Nanobody substitutions against adenosylmethionine decarboxylase

The target was adenosylmethionine decarboxylase from Bacteroidota, possibly a single domain of it.

Target sequence: MVGKHFILDVFECDERSISFVKSIQELCNNLVKVLELKKVEEAYKQFQPVGVTGILLLEESHLSIHTWPEKRYVALDIFSCKSFDTSKVEDLVIQCFQTKILKPTLIDRG

Starting nanobody, numbered sequentially: EVQLLESGGGEVQPGGSLRLSCAASGFTFSRAALSWYRQAPGKQREWVSTILSRGLTLYAESVKGRFTISRDNAKNTLYLQMSSLRAEDTAVYYCATPRGPWSDLFGPDGLYWGQGTLVTVKP

Predicted complex (target, then binder):
């Protein structure tokens, strides 16, 4: 085993909260800091009229996020060789996207 | 309208303790992220601690182990229990909550602010 992949489906999100890069960038930066990970690079794409793809290269892994405001849905992926607290991810997502409807999956890799 | 009112500041000796309170109104307190910030004379306002709606707590490295943030949703009140106080903790302490669902948890932008309460740790 070389790491864990946390896959989080988030449903019934507040549409405005998942529509624009600034909001998603703030969430991703908060996640990295709360999980005590280190960001190396990042890229975000703003779709029109709404919707975001974000990808963060971390020292030993990655984080990706894709939002579909029209479906009120977010796909969040975190893969890391370092241990991280998935409940913190859930708490942040619930706070930021104003929803409690989550489907977490944790997969061992390797 | 959002209102935040801090209280409990005062003078204390090094190593002492104080408990700050923030009475809040004008928003759904139980669903909000809530934060403490502080500003020493001549310095920029800095983040101290945050508590999320589900109870996740976060602390600046400089206060970990000495400060405890908590919330009482029944009283719409945010607290900061400060212990082992040091001279560098002297500051005006502010209660804050995001204007919208998004905020930088570690930066001062996009927040409603209280008026502040002064904490002085004597030399």
């Amino acid at each position: 085993m070389v790491g864990k992949h946390f896959i989080l489906d988030v449903f019934e999100c507040d549409e405005r909260s998942i529509s624009f890069v600034k909001s998603i960038q703030e969430l991703c930066n908060n996640l990295v800091k709360v999980l005590e990970l280190k960001k190396v690079e990042e890229a975000y794409k703003q779709f029109q009229p709404v919707g975001v793809t974000g990808i963060l290269l971390l020292e030993e892994s990655h984080l990706s996020i894709h939002t579909w405001p029209e479906k009120r849905y977010v796909a969040l992926d975190i893969f890391s060789c370092k241990s991280f607290d998935t409940s913190k991810v859930e708490d942040l997502v619930i706070q930021c996207f104003q929803t409690k409807i989550l489907k977490p999956t944790l997969i061992d890799r390797g | 309208e959002v209102q935040l009112l801090e209280s409990g500041g005062g003078e204390v000796q090094p190593g002492g303790s104080l408990r700050l309170s923030c009475a809040a109104s004008g928003f759904t307190f139980s669903r909000a992220a809530l934060s403490w910030y502080r500003q020493a004379p001549g310095k920029q306002r800095e983040w101290v601690s945050t508590i999320l709606s589900r109870g996740l707590t976060l602390y600046a490295e400089s206060v970990k182990g000495r400060f405890t943030i908590s919330r009482d949703n029944a009283k719409n009140t945010l607290y900061l229990q400060m212990s082992s106080l040091r001279a560098e903790d002297t500051a005006v302490y502010y209660c804050a909550t995001p204007r919208g669902p998004w905020s930088d948890l570690f930066g001062p932008d996009g927040l409603y602010w209280g008026q502040g309460t002064l904490v002085t740790v004597k030399p």

Every structure and binding effect described here was computed, not measured.

The first mutant, S53G with S103A, left predicted affinity about the same. In the nanobody's CDR2, G53 kept a backbone hydrogen bond with target Q95 but lost serine's side-chain bond, suggesting that the hydroxyl was dispensable. In CDR3, A103 only grazed target E26 and N30, as serine had. The starting design remained the current lead.

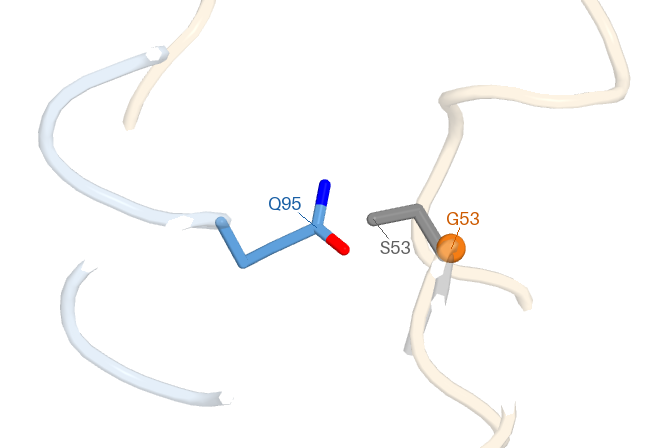
S53G beside target Q95, with the old side chain gray, the new one orange and the target blue. The close-ups each come from a single predicted structure, whose polar contacts are dashed; the text goes by what most predictions agree on, which may be fewer bonds.

Pairing A32S with S103V also made little predicted difference. CDR1 position 32 stayed at the fringe of target Q95. V103 formed a backbone hydrogen bond with target N30, without evident benefit.

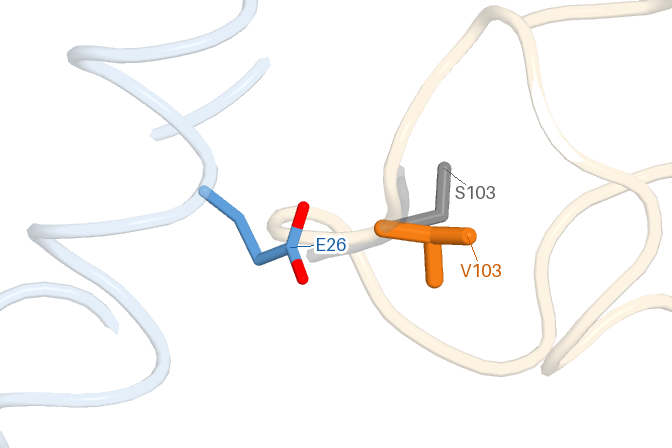
S103V near target E26.

With W102L and D104T, predicted affinity fell. In CDR3, W102 had rested against target S23, and leucine reached both S17 and S23. T104 lost aspartate's marginal contact with target E26, while nanobody L58 came away from target V34. Losing the aromatic ring, the charge or the L58 contact could each have contributed.

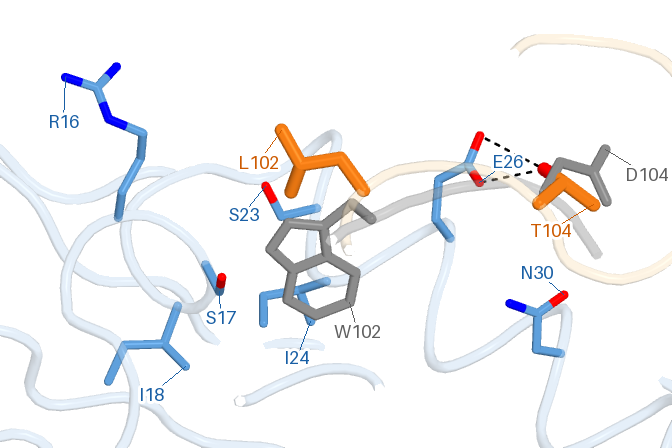
W102L and D104T with target S17, S23, E26 and N30.

P101A with L105A was predicted to destabilize the complex greatly. In the current lead, these CDR3 residues lay against target Q98 and N30, respectively. The mutant could not be placed reliably, so the idea that alanine left too little packing surface is an inference.

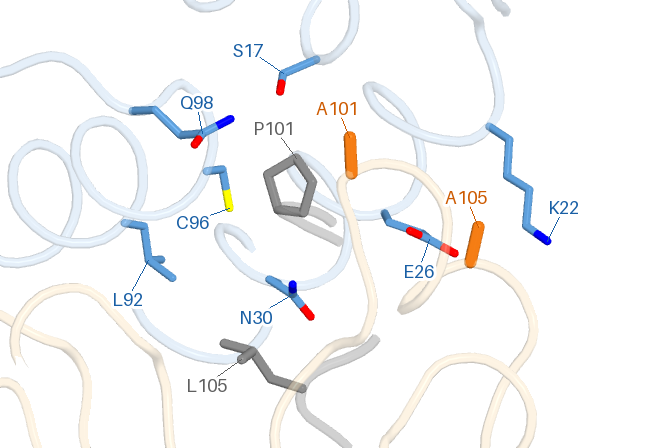
P101A and L105A overlaid on the earlier pose, near target N30 and Q98.

L56Y plus W102Y brought a large predicted loss. CDR2 residue L56 had fitted against target K88 and D91, and W102 against target S23. No dependable binding geometry emerged to show what either tyrosine did.

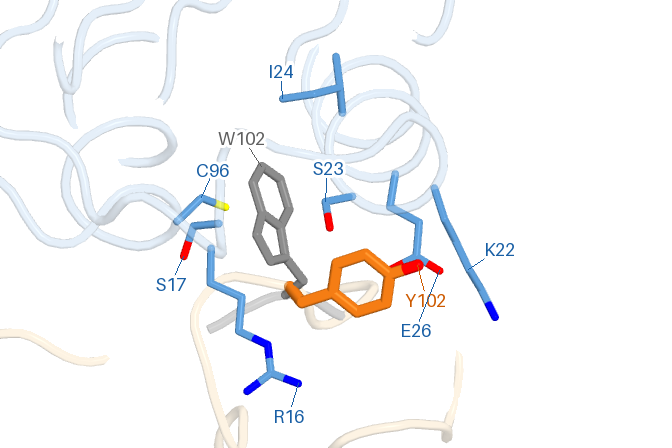
W102Y among target R16, S17 and S23.

When W102Y was paired with S103V, predicted affinity held roughly steady. Y102 stayed against target S23 and added a hydrogen bond to it, while V103 made its backbone bond with target N30. Nanobody L52 lost its packing with target D91, and P101 with target Q98. Tyrosine thus seemed acceptable at 102, casting suspicion on L56Y in the preceding mutant.

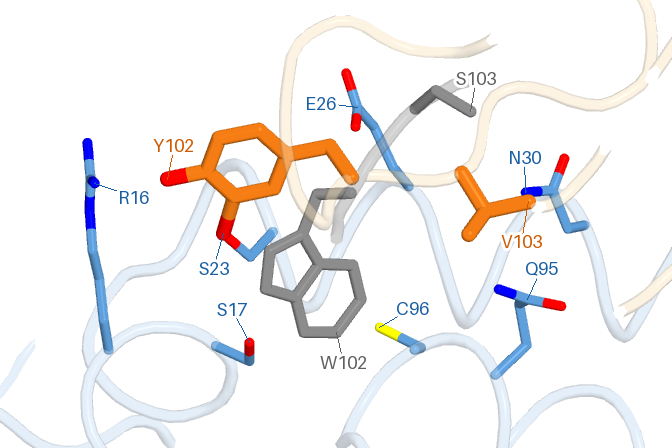
W102Y and S103V with target S23, E26 and N30.

R54N with L56I made predicted affinity fall sharply. In CDR2, R54 had formed a salt bridge with target D91 and leaned on I94, while L56 covered target K88 and D91. The mutant's placement was uncertain. Asparagine lacks arginine's reach and charge, and isoleucine branches closer to the backbone than leucine, so either might have spoiled the fit.

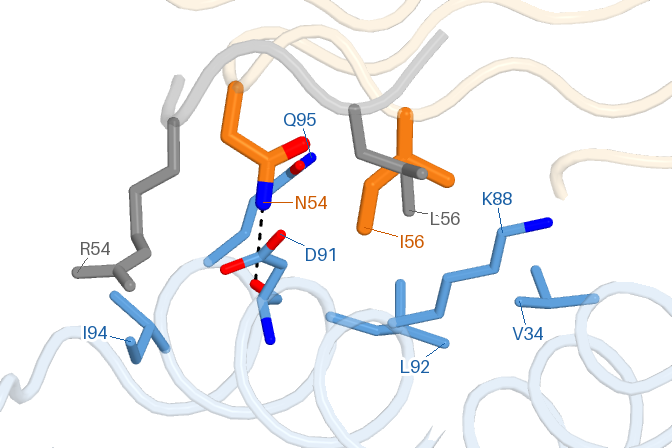
R54N and L56I with target K88, D91 and I94.

P101W and S103Y together were predicted to be about neutral. W101 lay against target R16, where proline had met Q98, and Y103 made a backbone hydrogen bond with target N30. This version of CDR3 apparently had room for large rings but drew no net advantage from them.

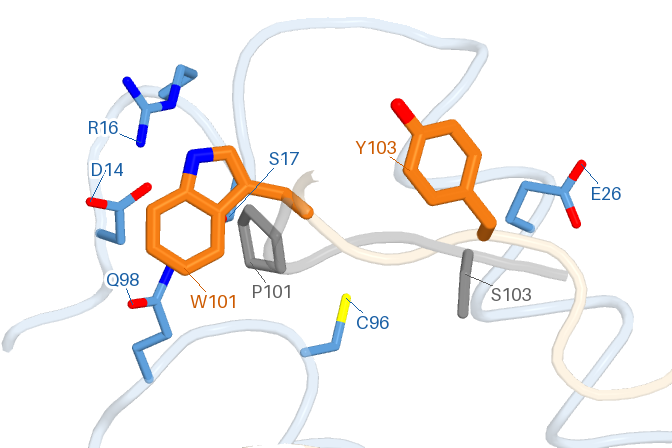
P101W and S103Y near target R16, E26 and Q98.

G100Q with S103G produced a large predicted gain. Position 100 had no persistent target contact before or after, while G103 replaced serine's glancing contacts with a backbone hydrogen bond to target N30. Valine and tyrosine had made that bond without a gain, so it cannot be the whole explanation. Moving a flexible glycine along CDR3 may have let the loop settle better, but neither substitution was tested alone. Both were carried forward in the current lead.

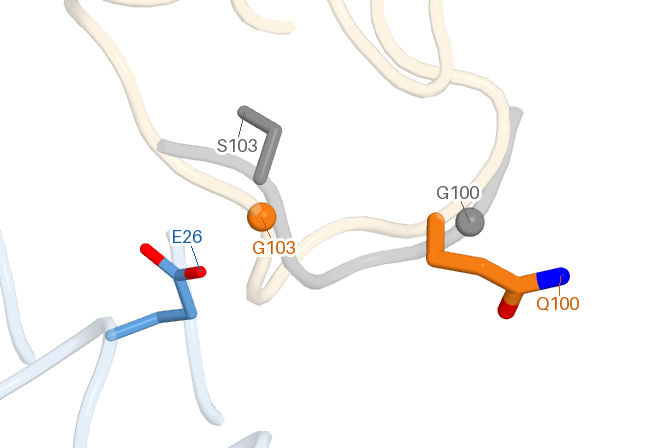
G100Q and S103G with target E26.

On adding P98L and R99K, predicted affinity rose. Neither CDR3 position touched the target consistently before or after, and nanobody W102 lost a hydrogen bond it had been making with target S23. The contacts do not explain the gain. This mutant became the current lead.

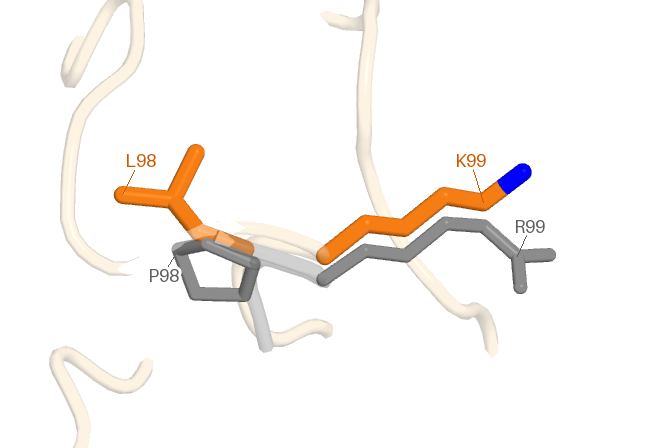
P98L and R99K, with no target residue close enough to draw.

L58V with G103M was predicted to destabilize the complex severely. V58 in CDR2 still met target V34, but M103 lost the backbone bond with target N30 and only brushed E26. Nanobody L105 also lost its bond to N30, L52 left target D91, and W102 left target S23. New packing by nanobody W47, D104 and L105 against target K33, E26 and C96, respectively, did not compensate. Replacing glycine may have rearranged the loop, though the shorter V58 could share the blame.

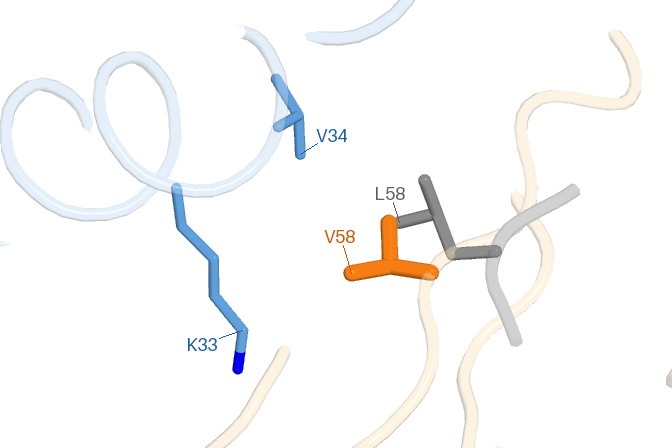
L58V beside target K33 and V34.

A33N and P101W gave a large predicted loss. A33 in CDR1 had sat against target Q95, and P101 against target Q98, but the mutant had no trustworthy pose. The earlier tolerance of P101W suggests that asparagine crowded Q95, although CDR3 had changed since then.

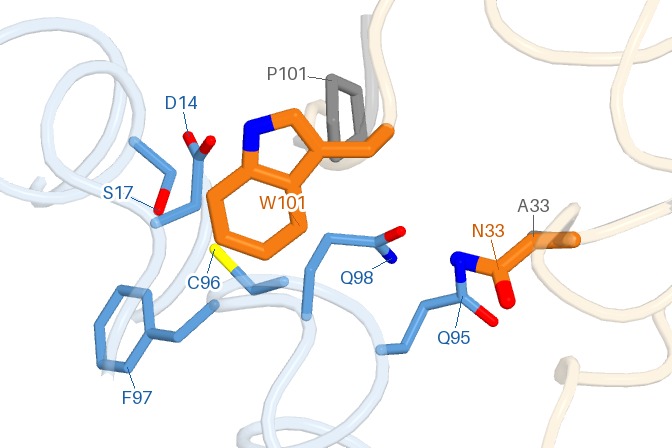
A33N and P101W overlaid on the earlier pose, near target Q95 and Q98.

With A33G and L105V, predicted affinity fell steeply. G33 traded alanine's packing against target Q95 for a backbone hydrogen bond. V105 kept leucine's packing and backbone bond with target N30, while nanobody L52 slipped off target D91. Both substitutions removed nonpolar bulk, which may have loosened the fit.

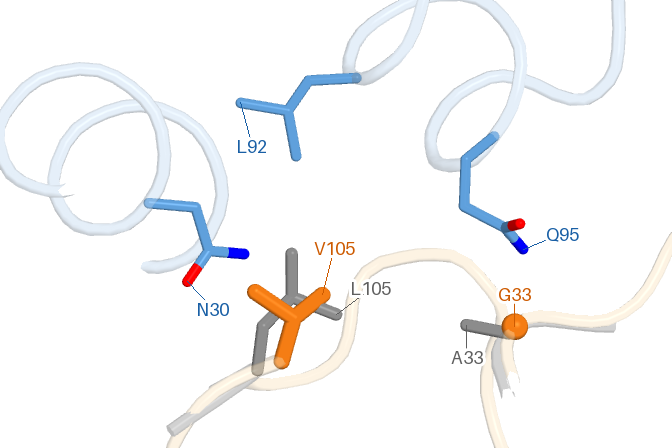
A33G and L105V with target N30, L92 and Q95.

Combining A32D with L105E was predicted to destabilize the complex strongly. A32 had only skimmed target Q95, whereas L105 had both packed and hydrogen-bonded with target N30. No reliable arrangement was found. Burying a carboxylate is costly, which could account for trouble at either site.

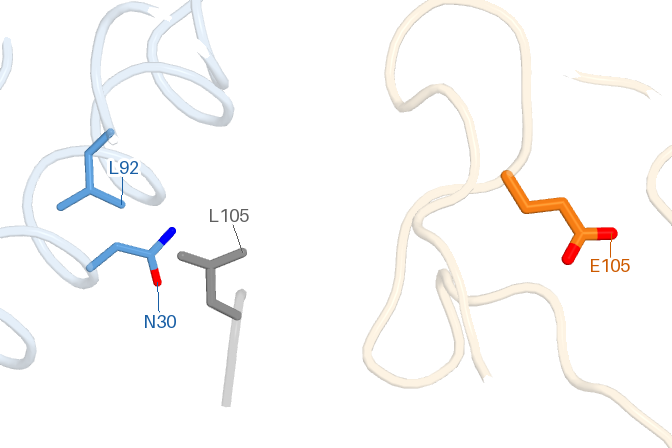
L105E overlaid on the earlier pose, beside target N30 and L92.

S53K plus L56F led to a large predicted loss. K53 kept the backbone bond with target Q95 but exchanged serine's side-chain bond for packing against I94 and Q95. F56 reached target V34 as well as K88 and D91, and nanobody R54 switched from packing against D91 to a salt bridge with it. The added contacts leave the loss unexplained, although both mutants with an aromatic residue at 56 fared badly.

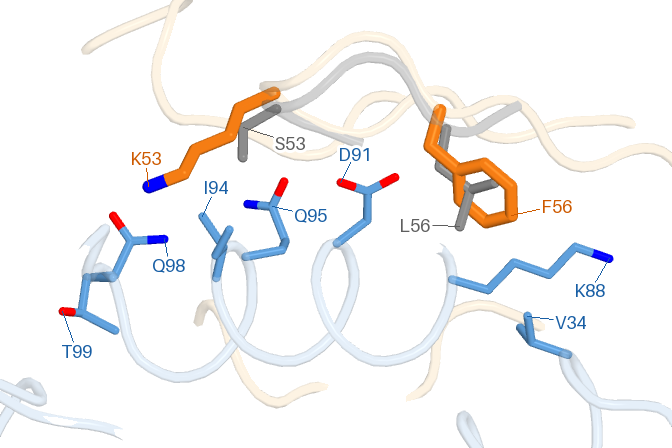
S53K and L56F with target V34, K88, D91, I94 and Q95.

A32Y with D104H sent predicted affinity down sharply. Y32 remained peripheral to target Q95. D104 had skirted target E26, N30 and K33, whereas histidine brushed only E26. Nanobody W102 gained contact with target C96, but L52 lost its packing against target Q95, so the damage may have been indirect.

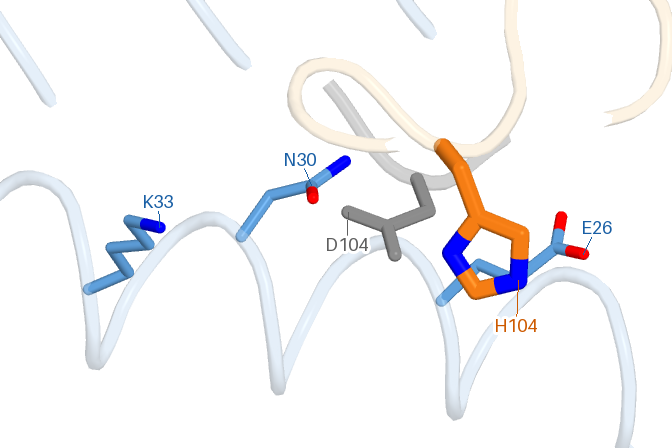
D104H near target E26, N30 and K33.

For A32S with G103V, the predicted loss was large. S32, like alanine, hardly met target Q95, and V103 lost glycine's backbone bond with target N30. Nanobody P101 gained packing with target C96, while R54 lost it with target D91. The same serine and valine had been neutral in the starting design, suggesting that the revised CDR3 depended on G103.

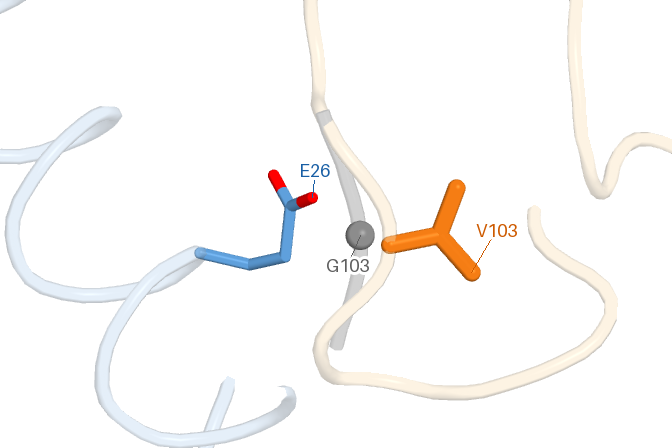
G103V near target E26.

L52T with D104H was predicted to destabilize the complex greatly. L52 in CDR2 had spanned target D91, L92 and Q95, while D104 lay at the edge of the interface. The mutant's position could not be established. Smaller, polar threonine might cover that patch poorly, but D104H had already appeared in another large loss.

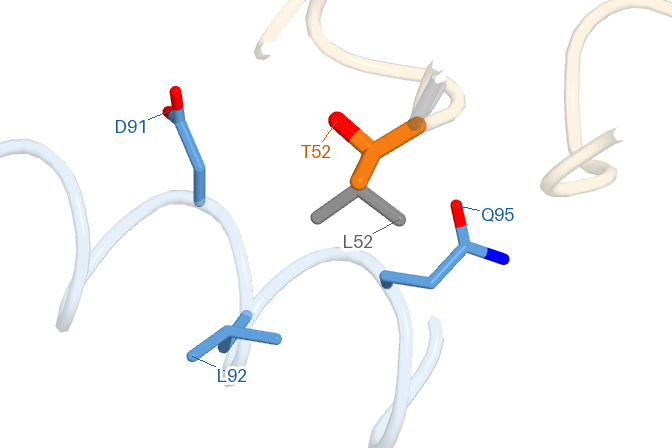
L52T overlaid on the earlier pose, beside target D91, L92 and Q95.

The best design overall carried P98L, R99K, G100Q and S103G, with a confidently modelled interface and a large predicted gain over the start.

Final nanobody: EVQLLESGGGEVQPGGSLRLSCAASGFTFSRAALSWYRQAPGKQREWVSTILSRGLTLYAESVKGRFTISRDNAKNTLYLQMSSLRAEDTAVYYCATLKQPWGDLFGPDGLYWGQGTLVTVKP

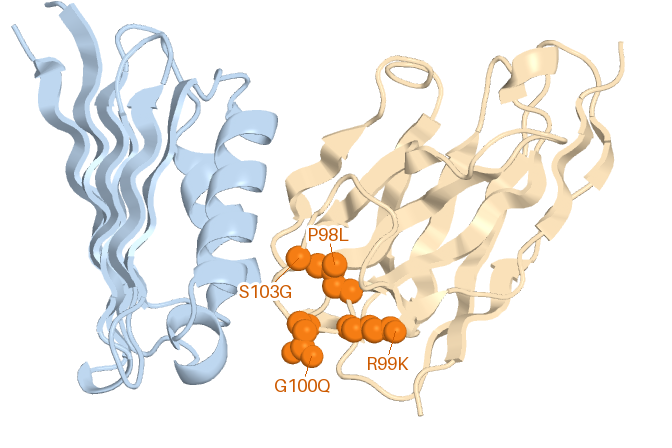
The final complex, with the target pale blue, the nanobody pale orange and side chains that differ from the start as orange spheres.

The predictions favored a binder that covers the target helix bearing K88, D91, L92, I94 and Q95 with CDR1 and CDR2. That meant small A33 against Q95, backbone hydrogen bonds from R31 and S53 to the same residue, leucines at 52 and 56, and long R54 beside target D91, whose salt bridge was absent from the best design. Nonpolar L58 and F106 covered target V34, while L105 and G103 hydrogen-bonded with target N30. An aromatic residue at 102 appeared to suit target S23.

The predicted gains came from paired CDR3 substitutions with little direct side-chain contact, perhaps through loop shape, favoring L98, K99, Q100 and G103 together. Because every substitution came with a partner, the cautions are tentative: avoid replacing G103 or D104, changing A33, shortening L52, R54 or L58, shrinking or charging L105, and putting an aromatic ring at 56.